# Designing an antibody Fv against a DUF5017 domain-containing protein from Flavobacteriales

Target: MKIKFLKTIFLLALGSSMVTSCVGDDDYVIPTVFTYAFNEGFETAPTGSGANEVAIALDGWVNFNATSTRLWHARSFSNNIYAEFSSFFSATGSNDEAWLITPAIDLTTTTGEALSFVTKTRFANGNPLTVFIATDYDGTTAGIATATWMPLSFVSPSANDVFVSSGAIDISSINSDNVRIAFKYTGSRAGVTTTLQLDNVKISKN

Starting Fv, with heavy chain (HC) and light chain (LC) each numbered sequentially: VH: EVQLLESGGGLVQPGGSLRLSCAASGFTVGDTWMAWVRQAPGKGLEWVSLLFPGTGTTYYADSVKGRFTISRDNSKNTLFLQMNRLRVEDTAVYFCVRTDVSVETDRTLWGRGTLVTVSS VL: DIQMTQSPSTLSASVGDRVTMTCRASQTESIWFAWYQQKPGKAPKLLIYQDTKLQSGIPSRFSGSGSGTEFTLTISSLQPDDVATYYCQQYDEAMTFGLGTKVEIK

The predicted pose of the binder on its target:
Amino acid sequence: MKIKFLKTIFLLALGSSMVTSCVGDDDYVIPTVFTYAFNEGFETAPTGSGANEVAIALDGWVNFNATSTRLWHARSFSNNIYAEFSSFFSATGSNDEAWLITPAIDLTTTTGEALSFVTKTRFANGNPLTVFIATDYDGTTAGIATATWMPLSFVSPSANDVFVSSGAIDISSINSDNVRIAFKYTGSRAGVTTTLQLDNVKISKN
Amino acid sequence: EVQLLESGGGLVQPGGSLRLSCAASGFTVGDTWMAWVRQAPGKGLEWVSLLFPGTGTTYYADSVKGRFTISRDNSKNTLFLQMNRLRVEDTAVYFCVRTDVSVETDRTLWGRGTLVTVSS
Amino acid sequence: DIQMTQSPSTLSASVGDRVTMTCRASQTESIWFAWYQQKPGKAPKLLIYQDTKLQSGIPSRFSGSGSGTEFTLTISSLQPDDVATYYCQQYDEAMTFGLGTKVEIK
């Protein structure tokens, strides 16, 4: 009953793309293989255990808390690894503005791009997540304050404990070799403490 | 001194109602997570309900959801548990708990408990 | 639904013995582990929080260890005052307890 979001769908769908054969009797259907301009499932992120948090430190990612010291960190459940942040365990009196920002993504050679990701909440008491896109971010922590972060609309969970798709977010109008997606958690020990989990950050392409 | 004092336990018939109180001193109940935890005679500890600081978001164990209501009165610095449609299996000592855990410290505080007996 | 499996249910040992008990969680999501001691008629007393941190005022013979989904409480040299029931507790926003390990002196 607990296994609802296995990332393990589909090497089976992964056959190489296709060729035609209209000759003869082939009812053979080649599975459609999604191709991605970006695909991060957090599978290689080291995880902590219990109270020990291991910050996301994947190559090219920026992980920064503008108002405190805790960072987005990797957790696991049912053989699935995801990024997490929660102000519930933060120091008394603290505020959190935690940024998790993708590496630079080149969308200049692709078309039809759509962003998607999944989120899950636990013990929600508010909505801490905002998601942005920028093309002028320089990759530095100081640069977070100066980049032009354009907010994205996405589907959020309406109930705890289930990963929910963001929906497909059309970003095909963005033509840049320095695309950044930012996930910003805003919370505080005394305010919004929703545990937020993020997984399967993908940009599909034609 | 910082303490929690539960009251309002007693004998009640199945289907009845009871309201537990937990008077807090030395801290403000509205500024921290407050919980009820119960222990049936000879059994282990079972979390019952949680009340968040500030907004007052609440959560309940499945065994009590829809029957119990956690609340607070900040002017009296008091936590409550309203228990309706009581069942024999609700018989337990009920502990009031401040759940003040952070990366820096654990200041979790337990009351002494109050006994609720549900019997015909 | 997080499940806590605690073992053994009862443990008998002599004064001075090293005693261990274990707790296994069904999940590793955003959870901190704690250990509690409870004597009959009393409220639980916190021993270990944040997996391994010893609470103020608790004797150093108590220690917590573990990782992933399995956590252990150790009493390095059992004393008569340590006769009690011990509960592991997973602390997210909710408190999930194991069924307890009753420690007795032989």

All structures, and all verdicts on whether binding rose, fell or held, were computed rather than measured.

## Around the target's Phe88 and Asn125

The predicted effect of mutating HC phenylalanine 52 to threonine and LC glutamate 93 to leucine was much weaker binding than the starting design's. The smaller HC Thr52 gave up the packing against target Asn125. LC Leu93 still rested on target Phe88 and Phe123 but could not keep glutamate's hydrogen bond to Thr195. Either loss may have mattered, and the starting design remained the current lead.

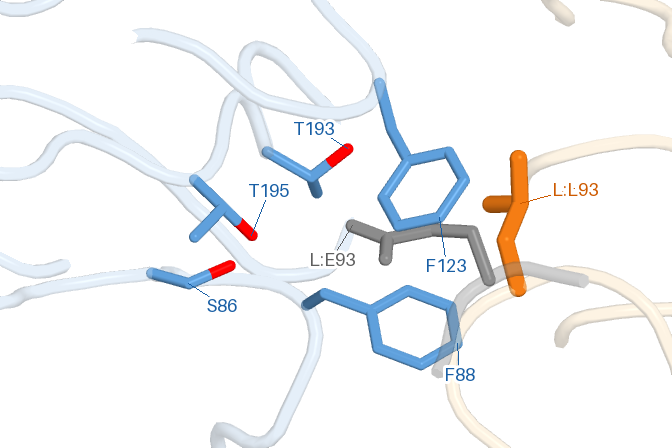
LC glutamate 93 to leucine near target Phe88, Phe123 and Thr195, with the old side chain gray, the new one orange and target residues blue. These views use one predicted model apiece and draw its polar contacts as dashes; some don't hold up in repeat predictions, and the text doesn't count them.

Mutating HC tryptophan 33 to histidine and HC threonine 99 to glutamate was expected to raise affinity, and this variant became the current lead. Tryptophan had covered target Phe88, Arg189 and Thr193, whereas histidine kept only Phe88. HC Glu99 grazed Phe88 and Arg189, where threonine had made no lasting contact. A negative charge near that arginine may have helped, but neither mutation could be credited alone.

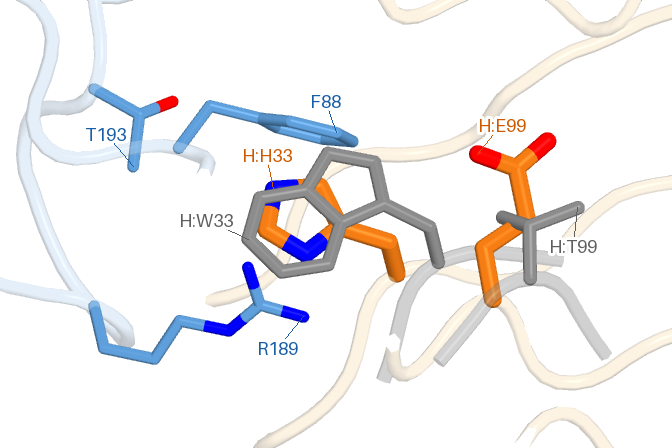
HC tryptophan 33 to histidine and threonine 99 to glutamate, with target Phe88, Arg189 and Thr193.

The predicted affinity conferred by HC phenylalanine 52 to arginine plus LC tryptophan 32 to asparagine trailed the current lead's by far. HC Arg52 kept its contact with target Asn125 and added hydrogen bonds to Thr193 and the Phe123 backbone. However, LC Asn32 lost tryptophan's packing on target Ala51 and Phe89, and HC Tyr59 let go of target Phe123 and Asn160. The new polar contacts apparently did not make up for the lost aromatic surface.

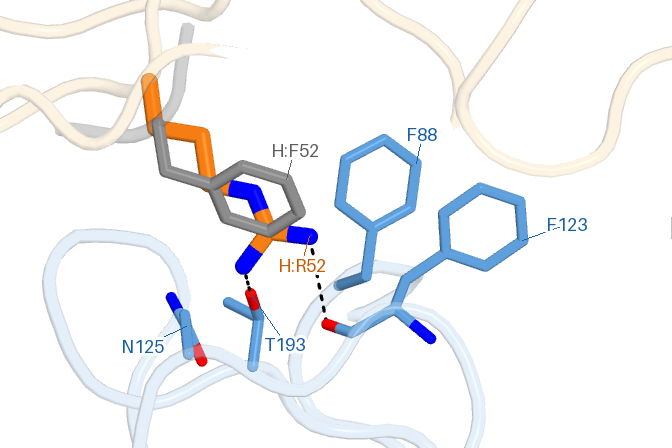
HC phenylalanine 52 to arginine among target Phe88, Phe123, Asn125 and Thr193.

When HC tyrosine 59 to tryptophan and LC isoleucine 31 to phenylalanine were applied, predicted binding weakened, so neither was kept. HC Trp59 packed well but, lacking tyrosine's hydroxyl, lost the hydrogen bonds to target Asn160 and the Ala124 backbone. LC Phe31 shed isoleucine's packing on target Gly50 and Arg75, and nearby LC Glu29 lost its salt bridges to target Lys120 and Arg122.

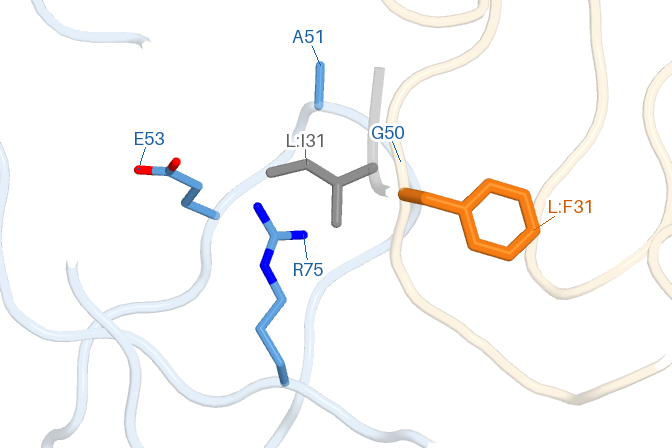
LC isoleucine 31 to phenylalanine beside target Gly50, Ala51 and Arg75.

Checked in silico, HC histidine 33 to aspartate looked like a downgrade. Aspartate stayed on target Phe88 and formed a salt bridge with Arg189, but HC Asp100 lost its own bridge to that arginine, and HC Val101 lost its hold on target Phe89 and Arg189. The new acid seemed to compete for a partner already in use.

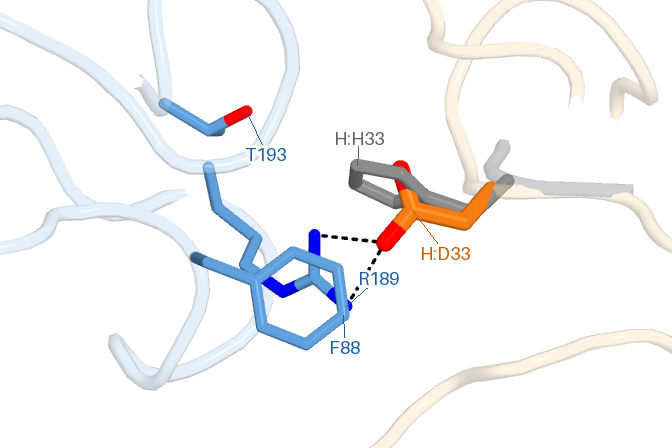
HC histidine 33 to aspartate, with target Phe88, Arg189 and Thr193.

## The LC loops

With LC glutamate 93 to glycine, the binder was predicted to bind less tightly. Glutamate had hydrogen-bonded to target Ser86 and Thr195 while lying against Phe88 and Phe123. Glycine only brushed the two rings, suggesting that this position benefited from having a side chain.

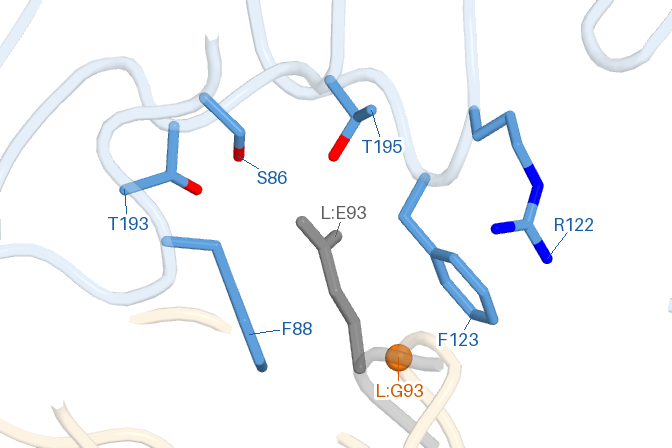
LC glutamate 93 to glycine near target Ser86, Phe88, Phe123 and Thr195.

The expected effect of LC glutamate 29 to valine was far weaker binding, and the variant had no reliably modelled binding position. In the current lead, glutamate packed against target Phe77 and Arg122 and formed salt bridges with Lys120 and Arg122. A short, uncharged side chain could not pair with this basic patch, which probably anchored the LC.

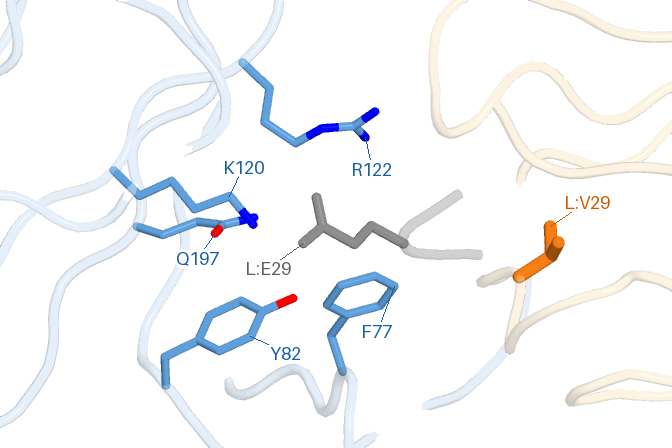
LC glutamate 29 to valine, overlaid on the earlier design's pose, with target Phe77, Lys120 and Arg122.

## CDR-H3 and its neighbors

Mutating HC histidine 33 to methionine and HC serine 102 to asparagine was expected to leave affinity about the same, so the current lead stood. Methionine sat on target Phe88 as histidine had. HC Asn102 pressed against target Phe89, Ser90 and Ala91, which serine had only skimmed, and hydrogen-bonded to Thr92. These gains may have been offset by HC Val101 leaving target Phe89.

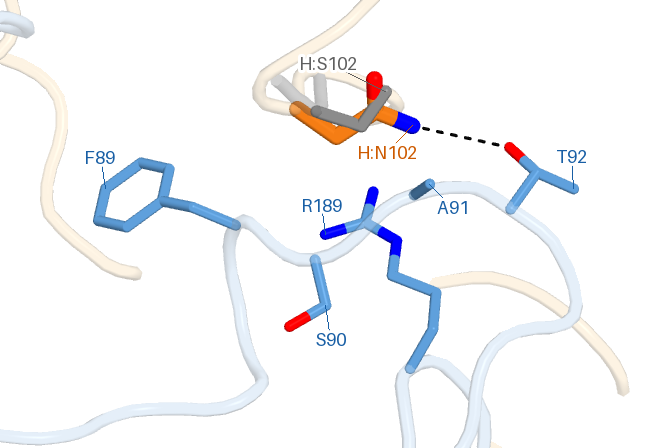
HC serine 102 to asparagine along target Phe89, Ser90, Ala91 and Thr92.

The computed affinity conferred by HC phenylalanine 52 to isoleucine plus HC serine 102 to glycine fell below the current lead's. HC Ile52 touched target Phe123 as well as Asn125, and HC Gly102, like serine, made little contact. Yet HC Val101 and Val103 lost their backbone hydrogen bonds to target Arg189 and Phe89, respectively. Glycine may have loosened the loop, though its effect was not isolated.

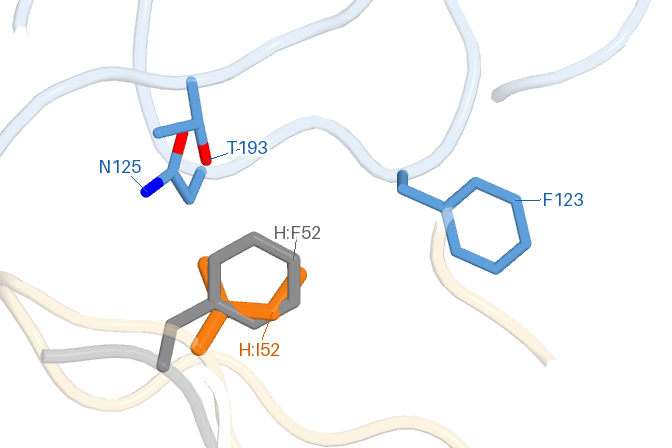
HC phenylalanine 52 to isoleucine beside target Phe123, Asn125 and Thr193.

When HC valine 101 to proline was applied, modelled binding strengthened, making this variant the current lead. Proline preserved the backbone hydrogen bond to target Arg189 and extended the packing from Phe89 to Phe88. HC His33 also gained a hydrogen bond to target Thr193. Proline's ring restricts the backbone, so it plausibly held the loop in a shape suited to the two phenylalanines.

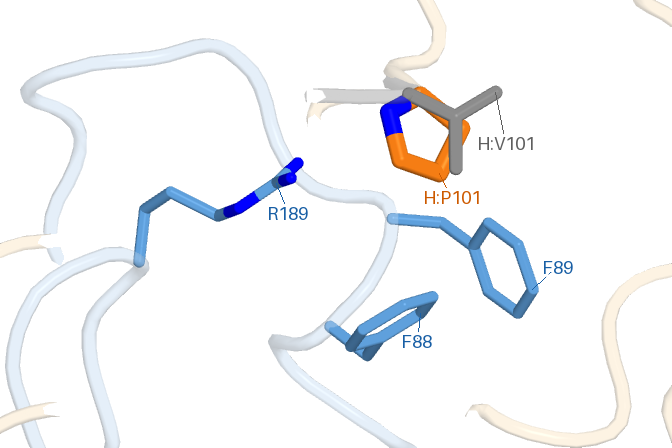
HC valine 101 to proline, with target Phe88, Phe89 and Arg189.

Checked in silico, HC arginine 107 to glycine with LC glutamate 29 to methionine looked like a major downgrade. The binder shifted on the target, and neither new residue kept a stable contact. Gone were arginine's hydrogen bond to target Thr92 and glutamate's links to Lys120, Arg122 and Gln197. The lost negative charge fitted the earlier valine result, although the HC mutation may have contributed.

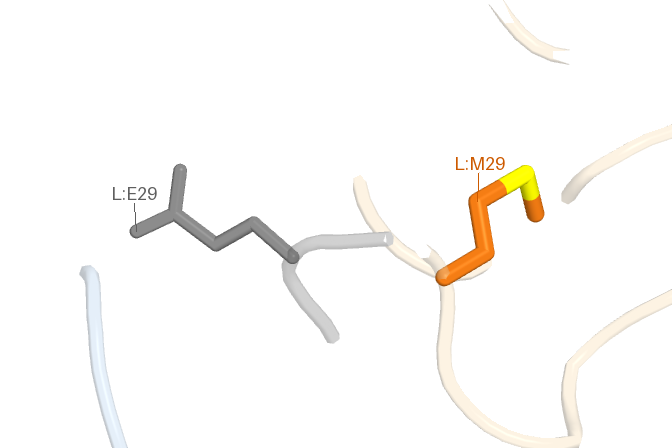
LC glutamate 29 to methionine, with the old binder overlaid on the new pose and no target residue near enough to draw.

With HC glutamate 99 to glycine, the binder appeared in the model to bind less tightly. Glutamate had only lightly touched target Phe88 and Arg189, and glycine even gained a backbone hydrogen bond to Arg189, so the local contacts explained little. Glutamate may have supplied favorable charge or supported the loop, since HC Val103 slipped off target Ala91 without it.

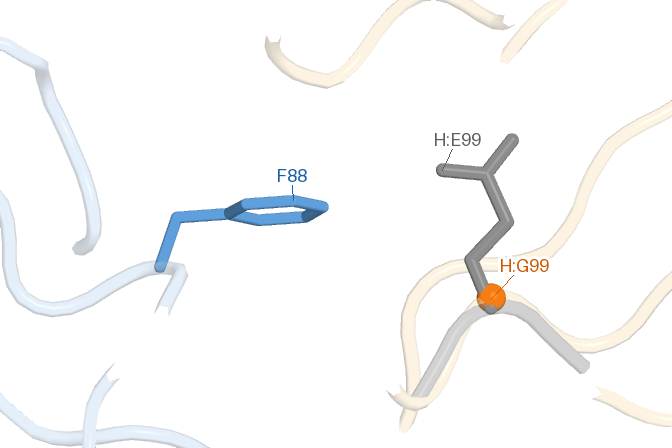
HC glutamate 99 to glycine beside target Phe88.

The computed effect of HC threonine 57 to serine with HC serine 102 to asparagine was much weaker binding. HC Ser57 still met target Asn125, but HC Asn102 now packed only on target Ala91, and HC Pro101 lost its hydrogen bond to target Arg189. Asparagine had been tolerated in an earlier variant, so the cause could have been the serine or a poor fit beside the new proline.

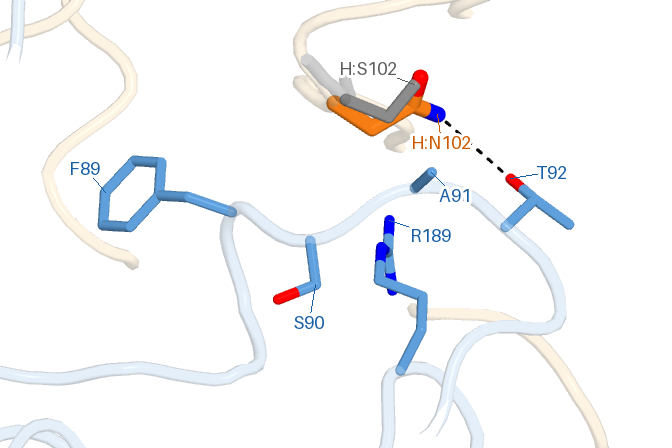
HC serine 102 to asparagine near target Phe89, Ala91, Thr92 and Arg189.

## The Phe123 patch and the Ser49–Ala51 loop of the target

Mutating HC phenylalanine 52 to leucine and LC glutamate 93 to serine was expected to raise affinity, and both passed into the current lead. HC Leu52 kept target Asn125 but released Phe123, which HC Leu50 now touched. LC Ser93 retained only the packing on Phe123, giving up the hydrogen bonds to target Ser86 and Thr195. The contacts did not explain the gain, but they showed that those bonds were dispensable in this pairing.

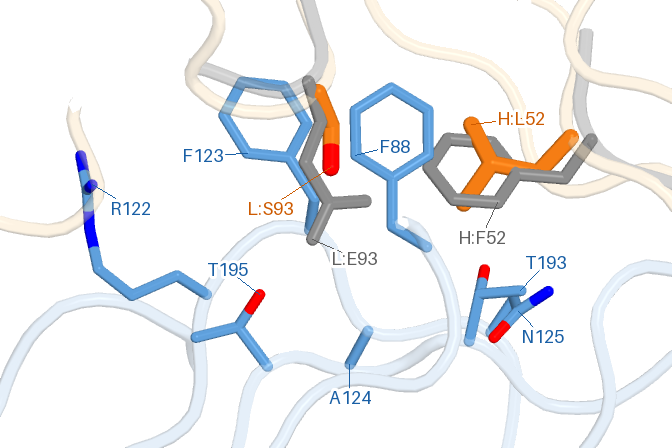
LC glutamate 93 to serine and HC phenylalanine 52 to leucine, with target Phe88, Phe123, Asn125 and Thr195.

The predicted affinity conferred by HC aspartate 31 to tyrosine plus LC aspartate 51 to asparagine lagged far behind the current lead's. HC Tyr31 lay on target Ala190 as aspartate had. LC Asn51 lost aspartate's close packing on target Gly50 and Ala51 and its hydrogen bond to the Ala51 backbone. LC Ser30 and Gly68 also lost hydrogen bonds to target Glu84 and Ser49, respectively, hinting that the LC edge had loosened.

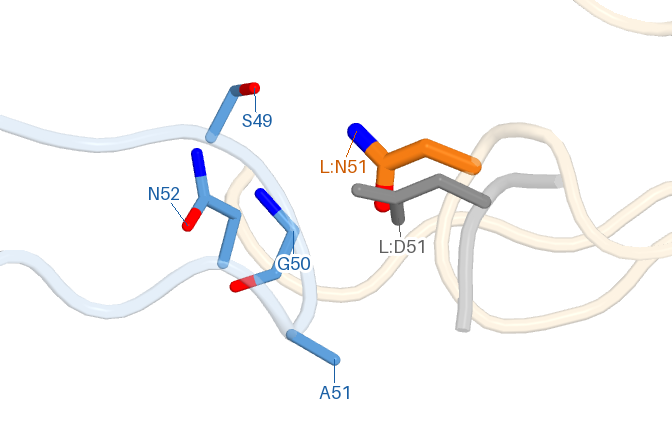
LC aspartate 51 to asparagine against target Ser49, Gly50, Ala51 and Asn52.

## What the predictions favored

The best design carried HC His33, Leu52, Glu99 and Pro101 together with LC Ser93. It had a confidently modelled interface and was predicted to bind far better than the starting design.

Final sequence: VH: EVQLLESGGGLVQPGGSLRLSCAASGFTVGDTHMAWVRQAPGKGLEWVSLLLPGTGTTYYADSVKGRFTISRDNSKNTLFLQMNRLRVEDTAVYFCVREDPSVETDRTLWGRGTLVTVSS VL: DIQMTQSPSTLSASVGDRVTMTCRASQTESIWFAWYQQKPGKAPKLLIYQDTKLQSGIPSRFSGSGSGTEFTLTISSLQPDDVATYYCQQYDSAMTFGLGTKVEIK

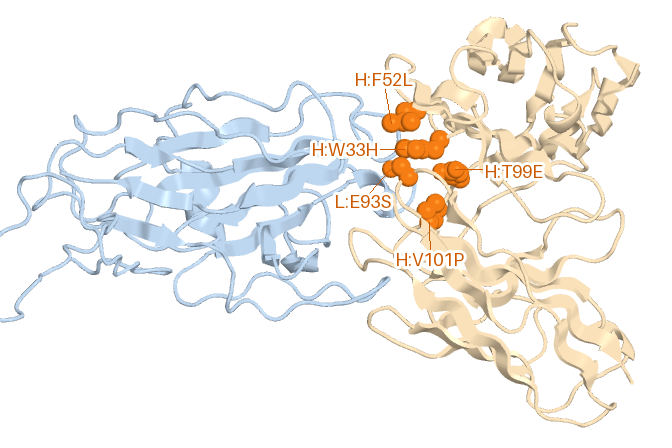
The final complex, with the target pale blue, the binder pale orange and the side chains that differ from the start as orange spheres.

The predictions favored acids facing the target's basic residues: most clearly LC Glu29 at Lys120 and Arg122, with LC Asp92 also at Arg122 and HC Asp100 at Arg189. They favored rings over target Phe88 and Phe89, supplied by HC His33, HC Pro101, LC Trp32 and LC Tyr91. HC Glu99 was worth keeping despite its faint contact.

Around target Phe123 and Asn125, the preferred combination was HC Leu52, HC Thr57 and a small polar LC Ser93, with HC Tyr59 hydrogen-bonding to target Ala124 and Asn160. LC Asp51 held the target's Ala51 backbone. Support for these choices came from paired mutations and was less certain.

The predictions argued against removing the charge at LC 29, adding a competing acid at HC 33, or placing glycine at HC 99 or LC 93. Variants that broke CDR-H3's backbone hydrogen bonds to target Phe89 or Arg189 also fared worse, even when they gained contacts elsewhere.